# Fitting a nanobody to a bacterial DUF4258 protein

The nanobody in this tutorial covers a patch of strands and loops, bordered by a helix, on a bacterial DUF4258 domain-containing protein. This surface mixes glycines and nonpolar side chains with exposed backbone groups and the polar C-terminal end of the chain.

Target sequence: MREVPNQIISLVKDHQVLFSAKARHQLDTGIFDSDDLIHSVLYGQVVKKERDEERAFHYKYTIIGPARSGITIYSCGKIVNLLEKAYFIITFHETR

Starting nanobody: EVQLVESGGGLVQAGGSLRLSCVASGIDISTQQVAWYRQPPGNERDWVATIWETVPFYADSVKGRFTVSRDNAKNTLYLQMNSLEPEDTATYYCWDSKGKIWGQGTLVTVSS

Backbone model:
């Protein structure tokens, strides 16, 4: 386990966060909101870092961290650079 | 029957320490997230700490002062509380993610 990279922390603190269509749907229908996901990244730990097969020299991060309620969330995300840099959350779910 | 039983609460002066225990029966807590919450008098229940596998997480208000751990052989969750402050006064509950159940709680009173 290791700390979340400072670049990701900065993006998330600045609310430069994007969500996949699946993640956005889960936020709209589930028990966690976007602030819970942000909290889970800010106070989480990286449990897996893997190469992004779609983009050379980029990584996907699997993070386990607490929602504001203390329930832990598993999320997968990556840094993207569209109009500006953002942290893109691909998928998430409550941990076991 | 699944049961969580908290113990170790009591009266302590500010700056002191206490160790809380939560003994689980009827469920194996070693493979899922388990957590401590607290309910101050007249207030809502607040999250304190969670342990997922071997990784602890803490609320900002207790980080650096409290340590969550578990002993899988004893099926027991612990909360070591150091540098206690009057604001830590509350009934402390353990919670198990698999059973979605709470213990009965143990009262901690921190006097100034």
């Amino acid at each position: 386990m290791r700390e979340v990279p400072n670049q990701i922390i900065s993006l998330v603190k600045d609310h430069q966060v994007l969500f996949s269509a699946k993640a956005r749907h889960q936020l709209d229908t589930g028990i966690f909101d976007s602030d819970d996901l942000i909290h889970s990244v800010l106070y989480g730990q990286v449990v897996k870092k893997e190469r992004d097969e779609e983009r050379a020299f980029h990584y996907k991060y699997t993070i386990i961290g607490p929602a504001r309620s203390g329930i832990t969330i598993y999320s997968c995300g990556k840094i993207v650079n569209l109009l500006e840099k953002a942290y893109f959350i691909i998928t998430f779910h409550e941990t076991r | 029957e699944v049961q969580l039983v908290e113990s170790g609460g009591g009266l302590v002066q500010a700056g002191g320490s206490l160790r809380l225990s939560c003994v689980a029966s009827g469920i194996d807590i070693s493979t899922q997230q388990v957590a401590w919450y607290r309910q101050p008098p007249g207030n809502e229940r607040d999250w304190v700490a969670t342990i997922w596998e071997t990784v602890p997480f803490y609320a900002d208000s207790v980080k650096g002062r409290f340590t969550v751990s578990r002993d899988n052989a004893k099926n027991t969750l612990y909360l070591q509380m150091n540098s206690l402050e009057p604001e830590d006064t509350a009934t402390y509950y353990c919670w198990d993610s698999k059973g979605k159940i709470w213990g009965q709680g143990t009262l901690v009173t921190v006097s100034s």

All structures and binding outcomes here are computed predictions, not measurements. Residues are numbered sequentially along each chain, without an antibody numbering scheme. Each trial alters the best design so far, and its substitutions are carried forward only where stated.

## Trial 1: T50Q

The binder's Thr50, in CDR2, hydrogen-bonds to the backbone of target Gly70. What happens with glutamine, which is also polar but longer?

Result: The modelled interface deteriorates sharply, and no reliable binding pose emerges. The spacing probably suits a short side chain.

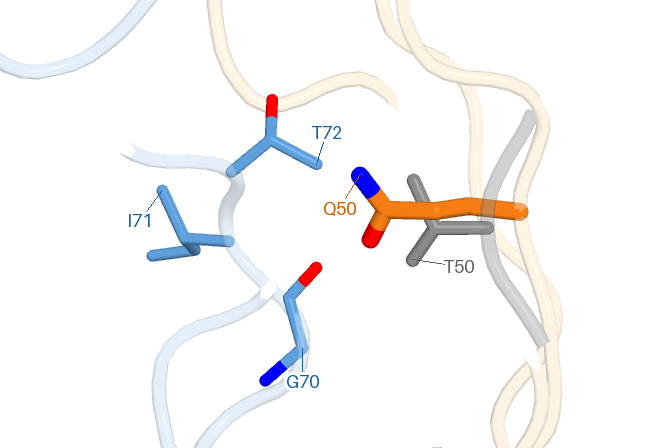
T50Q overlaid on the earlier pose, with the old side chain in gray, the new one in orange, and target Gly70, Ile71 and Thr72 in blue. Throughout, dashed lines are the polar contacts of just the one model drawn; a bond that most other predictions lack is treated as absent in the text.

## Trial 2: F57V

Phe57, in the binder's CDR2, rests against target Gly44, Ile64, Gly65, Pro66 and Thr72. How does a smaller hydrophobic residue fare?

Result: Valine is expected to hurt greatly, leaving the nanobody's placement uncertain. Glycines expose backbone that a flat ring can cover, and valine likely spans too little of it.

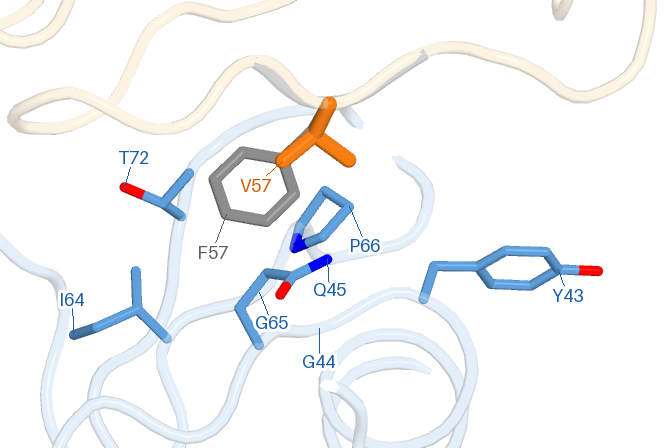
F57V on the earlier pose, beside target Gly44, Ile64 and Pro66.

## Trial 3: Q33R

In CDR1, the binder's Gln33 hydrogen-bonds to the side chains and backbones of target Thr72 and Thr95, while its backbone pairs with that of Arg96. What does arginine do here?

Result: The modelled interface deteriorates. Arg33 gains a salt bridge to target Glu94 but loses the backbone bonds to Thr72 and Arg96. Elsewhere in the binder, Trp52 gains a bond to the Arg96 backbone, Asp60 loses its bond to target Tyr43, and Lys100 loses its bridge to Glu94. The new charge pair may simply displace the old one.

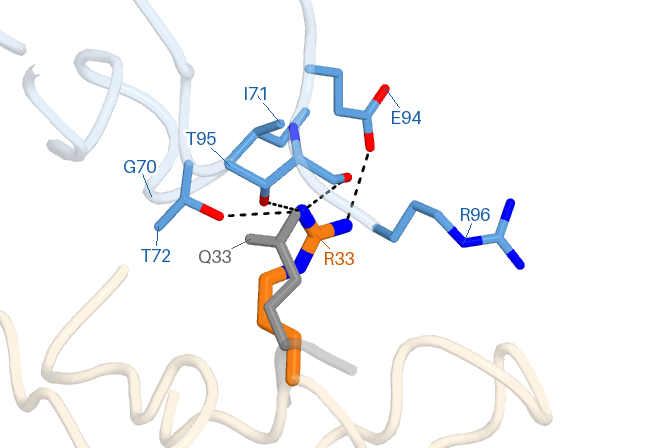
Q33R with target Thr72, Glu94, Thr95 and Arg96.

## Trial 4: F57L

Leucine is closer in size to phenylalanine than valine is. Can it replace the binder's ring against target Ile64, Gly65 and Pro66?

Result: A large deterioration is predicted, with no dependable pose. Hydrophobicity alone seems insufficient, which suggests that shape matters.

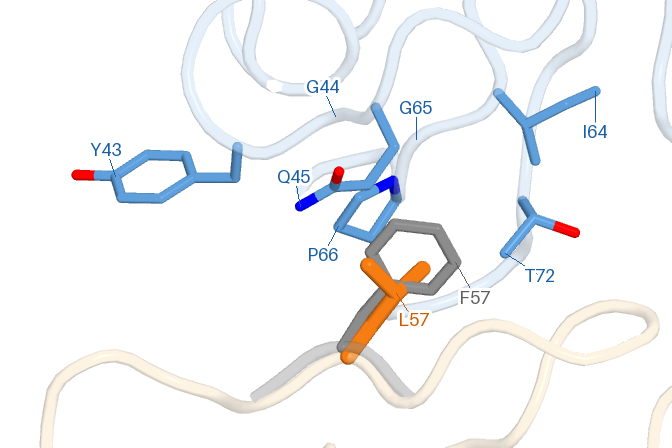
F57L on the earlier pose, near target Ile64, Gly65 and Pro66.

## Trial 5: W52Q and F57A

The binder's Trp52 lies against target Met1, Ile64 and Thr95, sharing Ile64 with its CDR2 neighbour Phe57. What if they become glutamine and alanine?

Result: The pair is expected to hurt badly, and the complex cannot be modelled with confidence. Lost aromatic packing is a plausible cause, though the effect of W52Q alone is unknown.

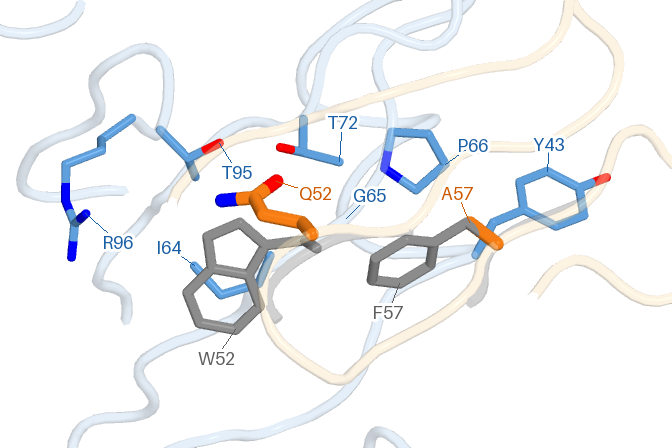
W52Q and F57A on the earlier pose, with target Ile64, Pro66 and Thr95.

## Trial 6: F57T

Target Thr72 offers a hydroxyl within the patch under the binder's Phe57. How does threonine, with its own hydroxyl, perform in place of the ring?

Result: The modelled interface deteriorates severely, and the pose is uncertain. A small polar group apparently cannot replace broad packing.

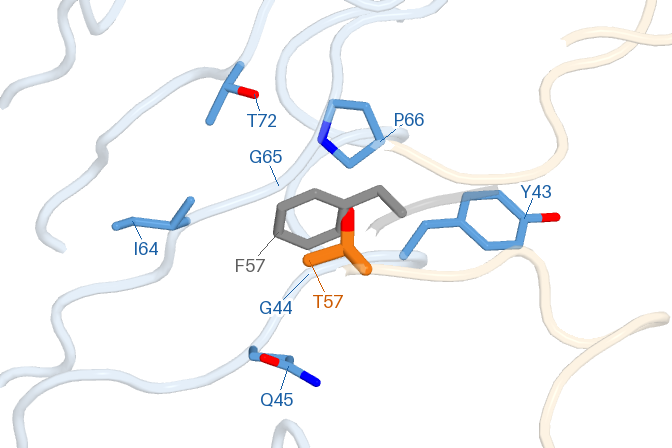
F57T with target Gly44, Pro66 and Thr72.

## Trial 7: Q33F

Besides forming hydrogen bonds, the binder's Gln33 presses against target Thr72. Would an aromatic ring suit this spot?

Result: Phenylalanine is expected to hurt greatly, and no convincing arrangement is found. It probably crowds polar target groups that its side chain cannot hydrogen-bond to.

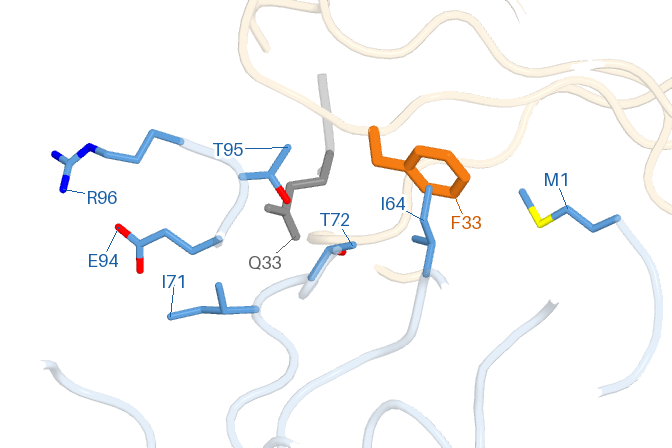
Q33F with target Ile71, Thr72 and Thr95.

## Trial 8: F57N and S97D

The binder's Phe57 covers the patch around target Gly65, while Ser97 in CDR3 only grazes target Arg96. What follows from asparagine at 57 and a negatively charged aspartate at 97?

Result: The modelled interface deteriorates steeply, with no trustworthy pose. Losing the ring could be explanation enough, so little can be inferred about Asp97.

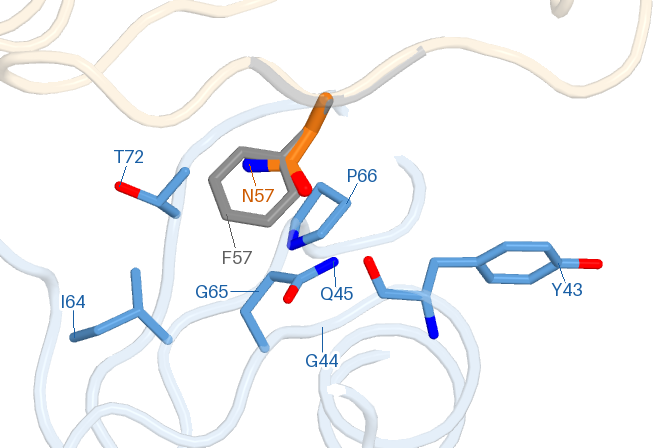
F57N on the earlier pose, beside target Ile64, Gly65 and Pro66.

## Trial 9: T31L

Thr31, in the binder's CDR1, makes only glancing contact with target Arg96. Does a larger, nonpolar leucine make a difference?

Result: The modelled interface improves, and T31L is carried forward. The backbone of Leu31 hydrogen-bonds to Arg96, although binder Asp60 no longer packs against target Tyr43. Because the new bond uses backbone, leucine may act by adjusting how the loop sits.

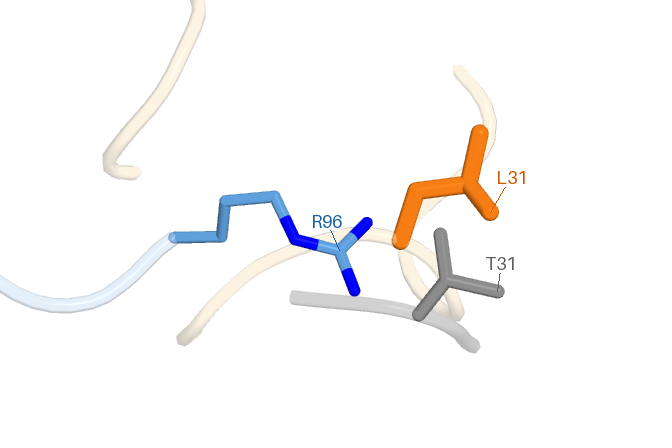
T31L beside target Arg96.

## Trial 10: S97T

The binder's Ser97 sits at the edge of contact with target Arg96. What does threonine's extra methyl group do?

Result: This small substitution is expected to hurt greatly. Thr97 has no consistent target contact. Binder Gln33 loses its bond to the backbone of target Thr95, and binder Lys100 its salt bridge to Glu94, though Asp60 again rests against target Tyr43. Branching close to the backbone may disturb the neighbouring polar contacts.

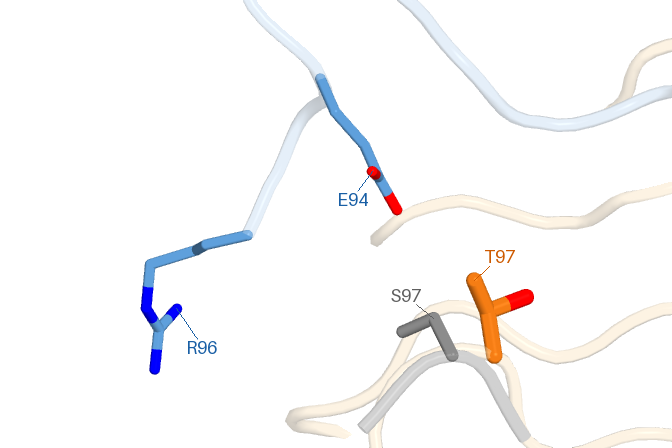
S97T with target Glu94 and Arg96.

## Trial 11: Q33E

The binder's Gln33 now lies against target Ile71, Thr72 and Arg96, with its hydrogen bonds intact. Can glutamate, similar in shape but charged, take over?

Result: The modelled interface deteriorates drastically, and the placement becomes unreliable. Glutamate lacks the amide's hydrogen-bond donor and may carry an uncompensated negative charge toward target Glu94.

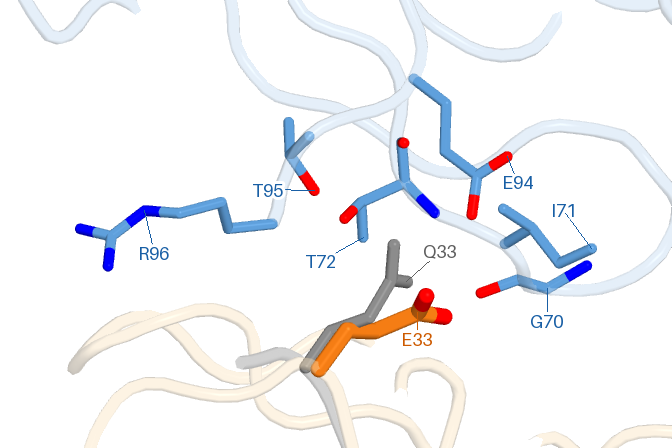
Q33E on the earlier pose, near target Thr72, Glu94 and Thr95.

## Trial 12: F57L

The binder's Phe57 still covers target Gly44, Ile64, Gly65, Pro66 and Thr72. Does leucine behave differently now that the binder carries Leu31?

Result: It is again expected to hurt severely, with no settled pose. The CDR1 substitution does not appear to ease the need for the ring.

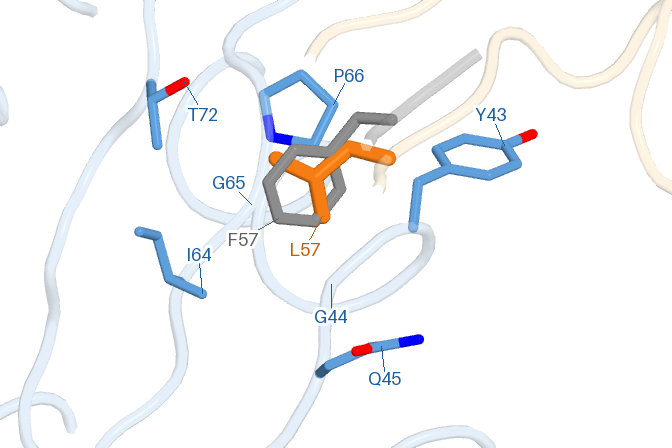
F57L with target Gly44, Ile64 and Pro66.

## Trial 13: F57Y

Tyrosine keeps the ring that the binder's Phe57 lays against target Gly65 and Pro66, and adds a hydroxyl. How is that received?

Result: The modelled interface deteriorates greatly, and the binding geometry is unresolved. The hydroxyl may lack room or a partner, so aromatic character alone seems insufficient too.

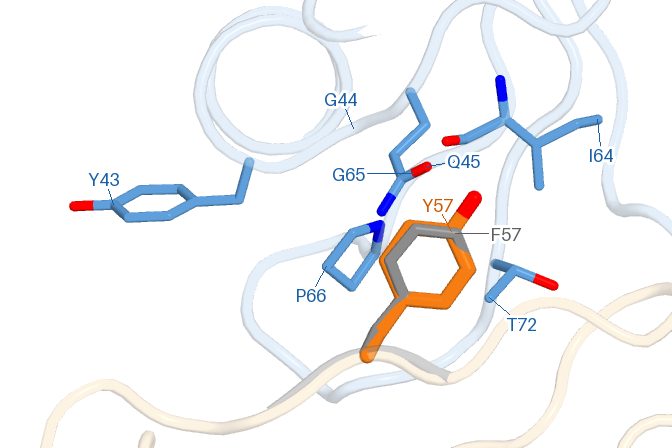
F57Y on the earlier pose, with target Gly65, Pro66 and Thr72.

## Trial 14: V55L

Val55, in the binder's CDR2, touches target Met1. What comes of lengthening it to leucine?

Result: The substitution is expected to help, and it joins the best design so far. Leu55 also touches Met1, so the contacts do not explain the gain. Its longer side chain may fit the flexible methionine more closely.

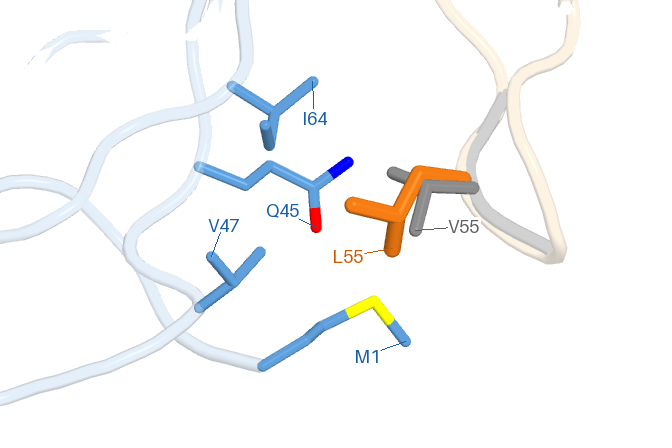
V55L with target Met1, Gln45, Val47 and Ile64.

## Trial 15: Q33D and S97K

The binder's Gln33 bonds to target Thr72, Thr95 and Arg96, while its Ser97 just brushes Arg96. What happens when they become aspartate and lysine?

Result: The modelled interface improves, and both substitutions are kept. Asp33 retains hydrogen bonds to Thr72 and Thr95, but not to the Thr95 and Arg96 backbones. Lys97 lies along target Glu94, forms a salt bridge with it, and bonds to the side chain and backbone of Thr95.

Elsewhere, the backbone of binder Pro56 gains a bond to target Gln45, while binder Thr50 stops packing against Thr72 and Lys100 gives up Glu94. Lys97 may replace lost contacts and offset the charge of Asp33, but neither substitution can be credited alone.

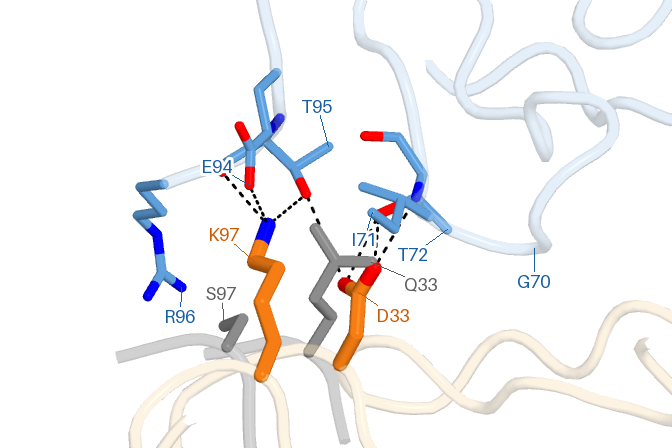
Q33D and S97K with target Thr72, Glu94 and Thr95.

## Trial 16: L55F and K97S

The binder's Leu55 meets target Met1, and its Lys97 engages Glu94 and Thr95. How does the design fare with a ring at 55 and serine restored at 97?

Result: Together they are expected to hurt greatly, and no credible pose remains. Serine may leave binder Asp33 near target Glu94 without a balancing charge, or phenylalanine may be too bulky. This trial cannot separate the two.

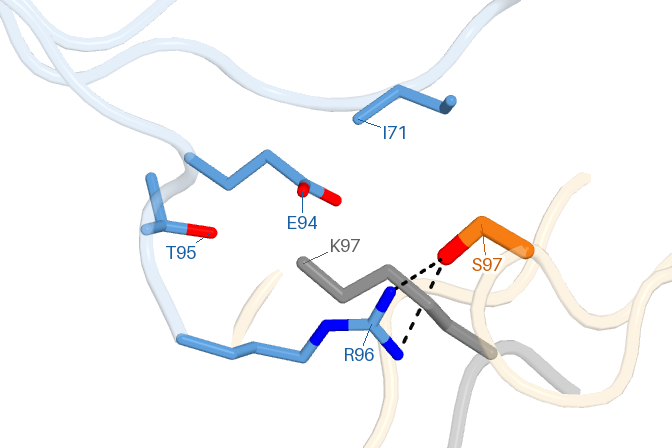
K97S with target Glu94, Thr95 and Arg96.

## The best design and what the target wants

The best design overall carries T31L, Q33D, V55L and S97K. Its interface is confidently modelled and predicted to be far better than the starting one.

Final sequence: EVQLVESGGGLVQAGGSLRLSCVASGIDISLQDVAWYRQPPGNERDWVATIWETLPFYADSVKGRFTVSRDNAKNTLYLQMNSLEPEDTATYYCWDKKGKIWGQGTLVTVSS

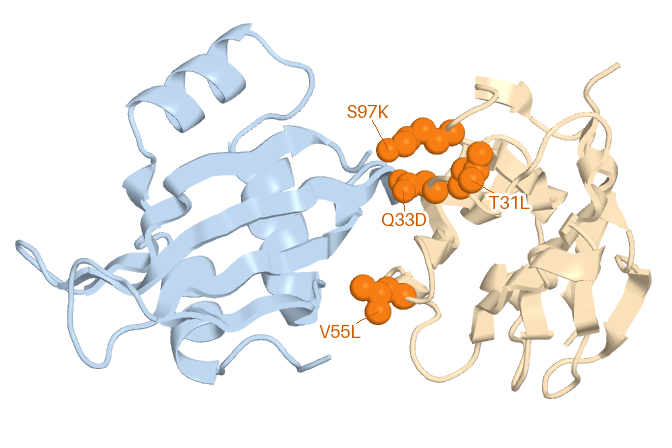
The final complex, with the target in pale blue, the binder in pale orange and the substituted side chains as orange spheres.

The predictions favor phenylalanine at binder position 57, covering the target patch around Ile64, Gly65 and Pro66. Smaller residues and tyrosine all fare much worse. Nearby, they favor leucine at 55 against target Met1 and a short threonine at 50, rather than glutamine, against the Gly70 backbone. The binder's Tyr37, Trp47, Trp52, Asp60 and Trp95 also make contacts, though none is tested alone.

Around target Thr72, Glu94 and Thr95, the predictions favor closely matched polar groups, with binder Asp33 and Lys97 best treated as a pair. They also prefer leucine to threonine at 31, although its bond to target Arg96 does not persist in the final model. They disfavor threonine at 97 and, at least alongside Ser97, arginine, glutamate or phenylalanine at 33.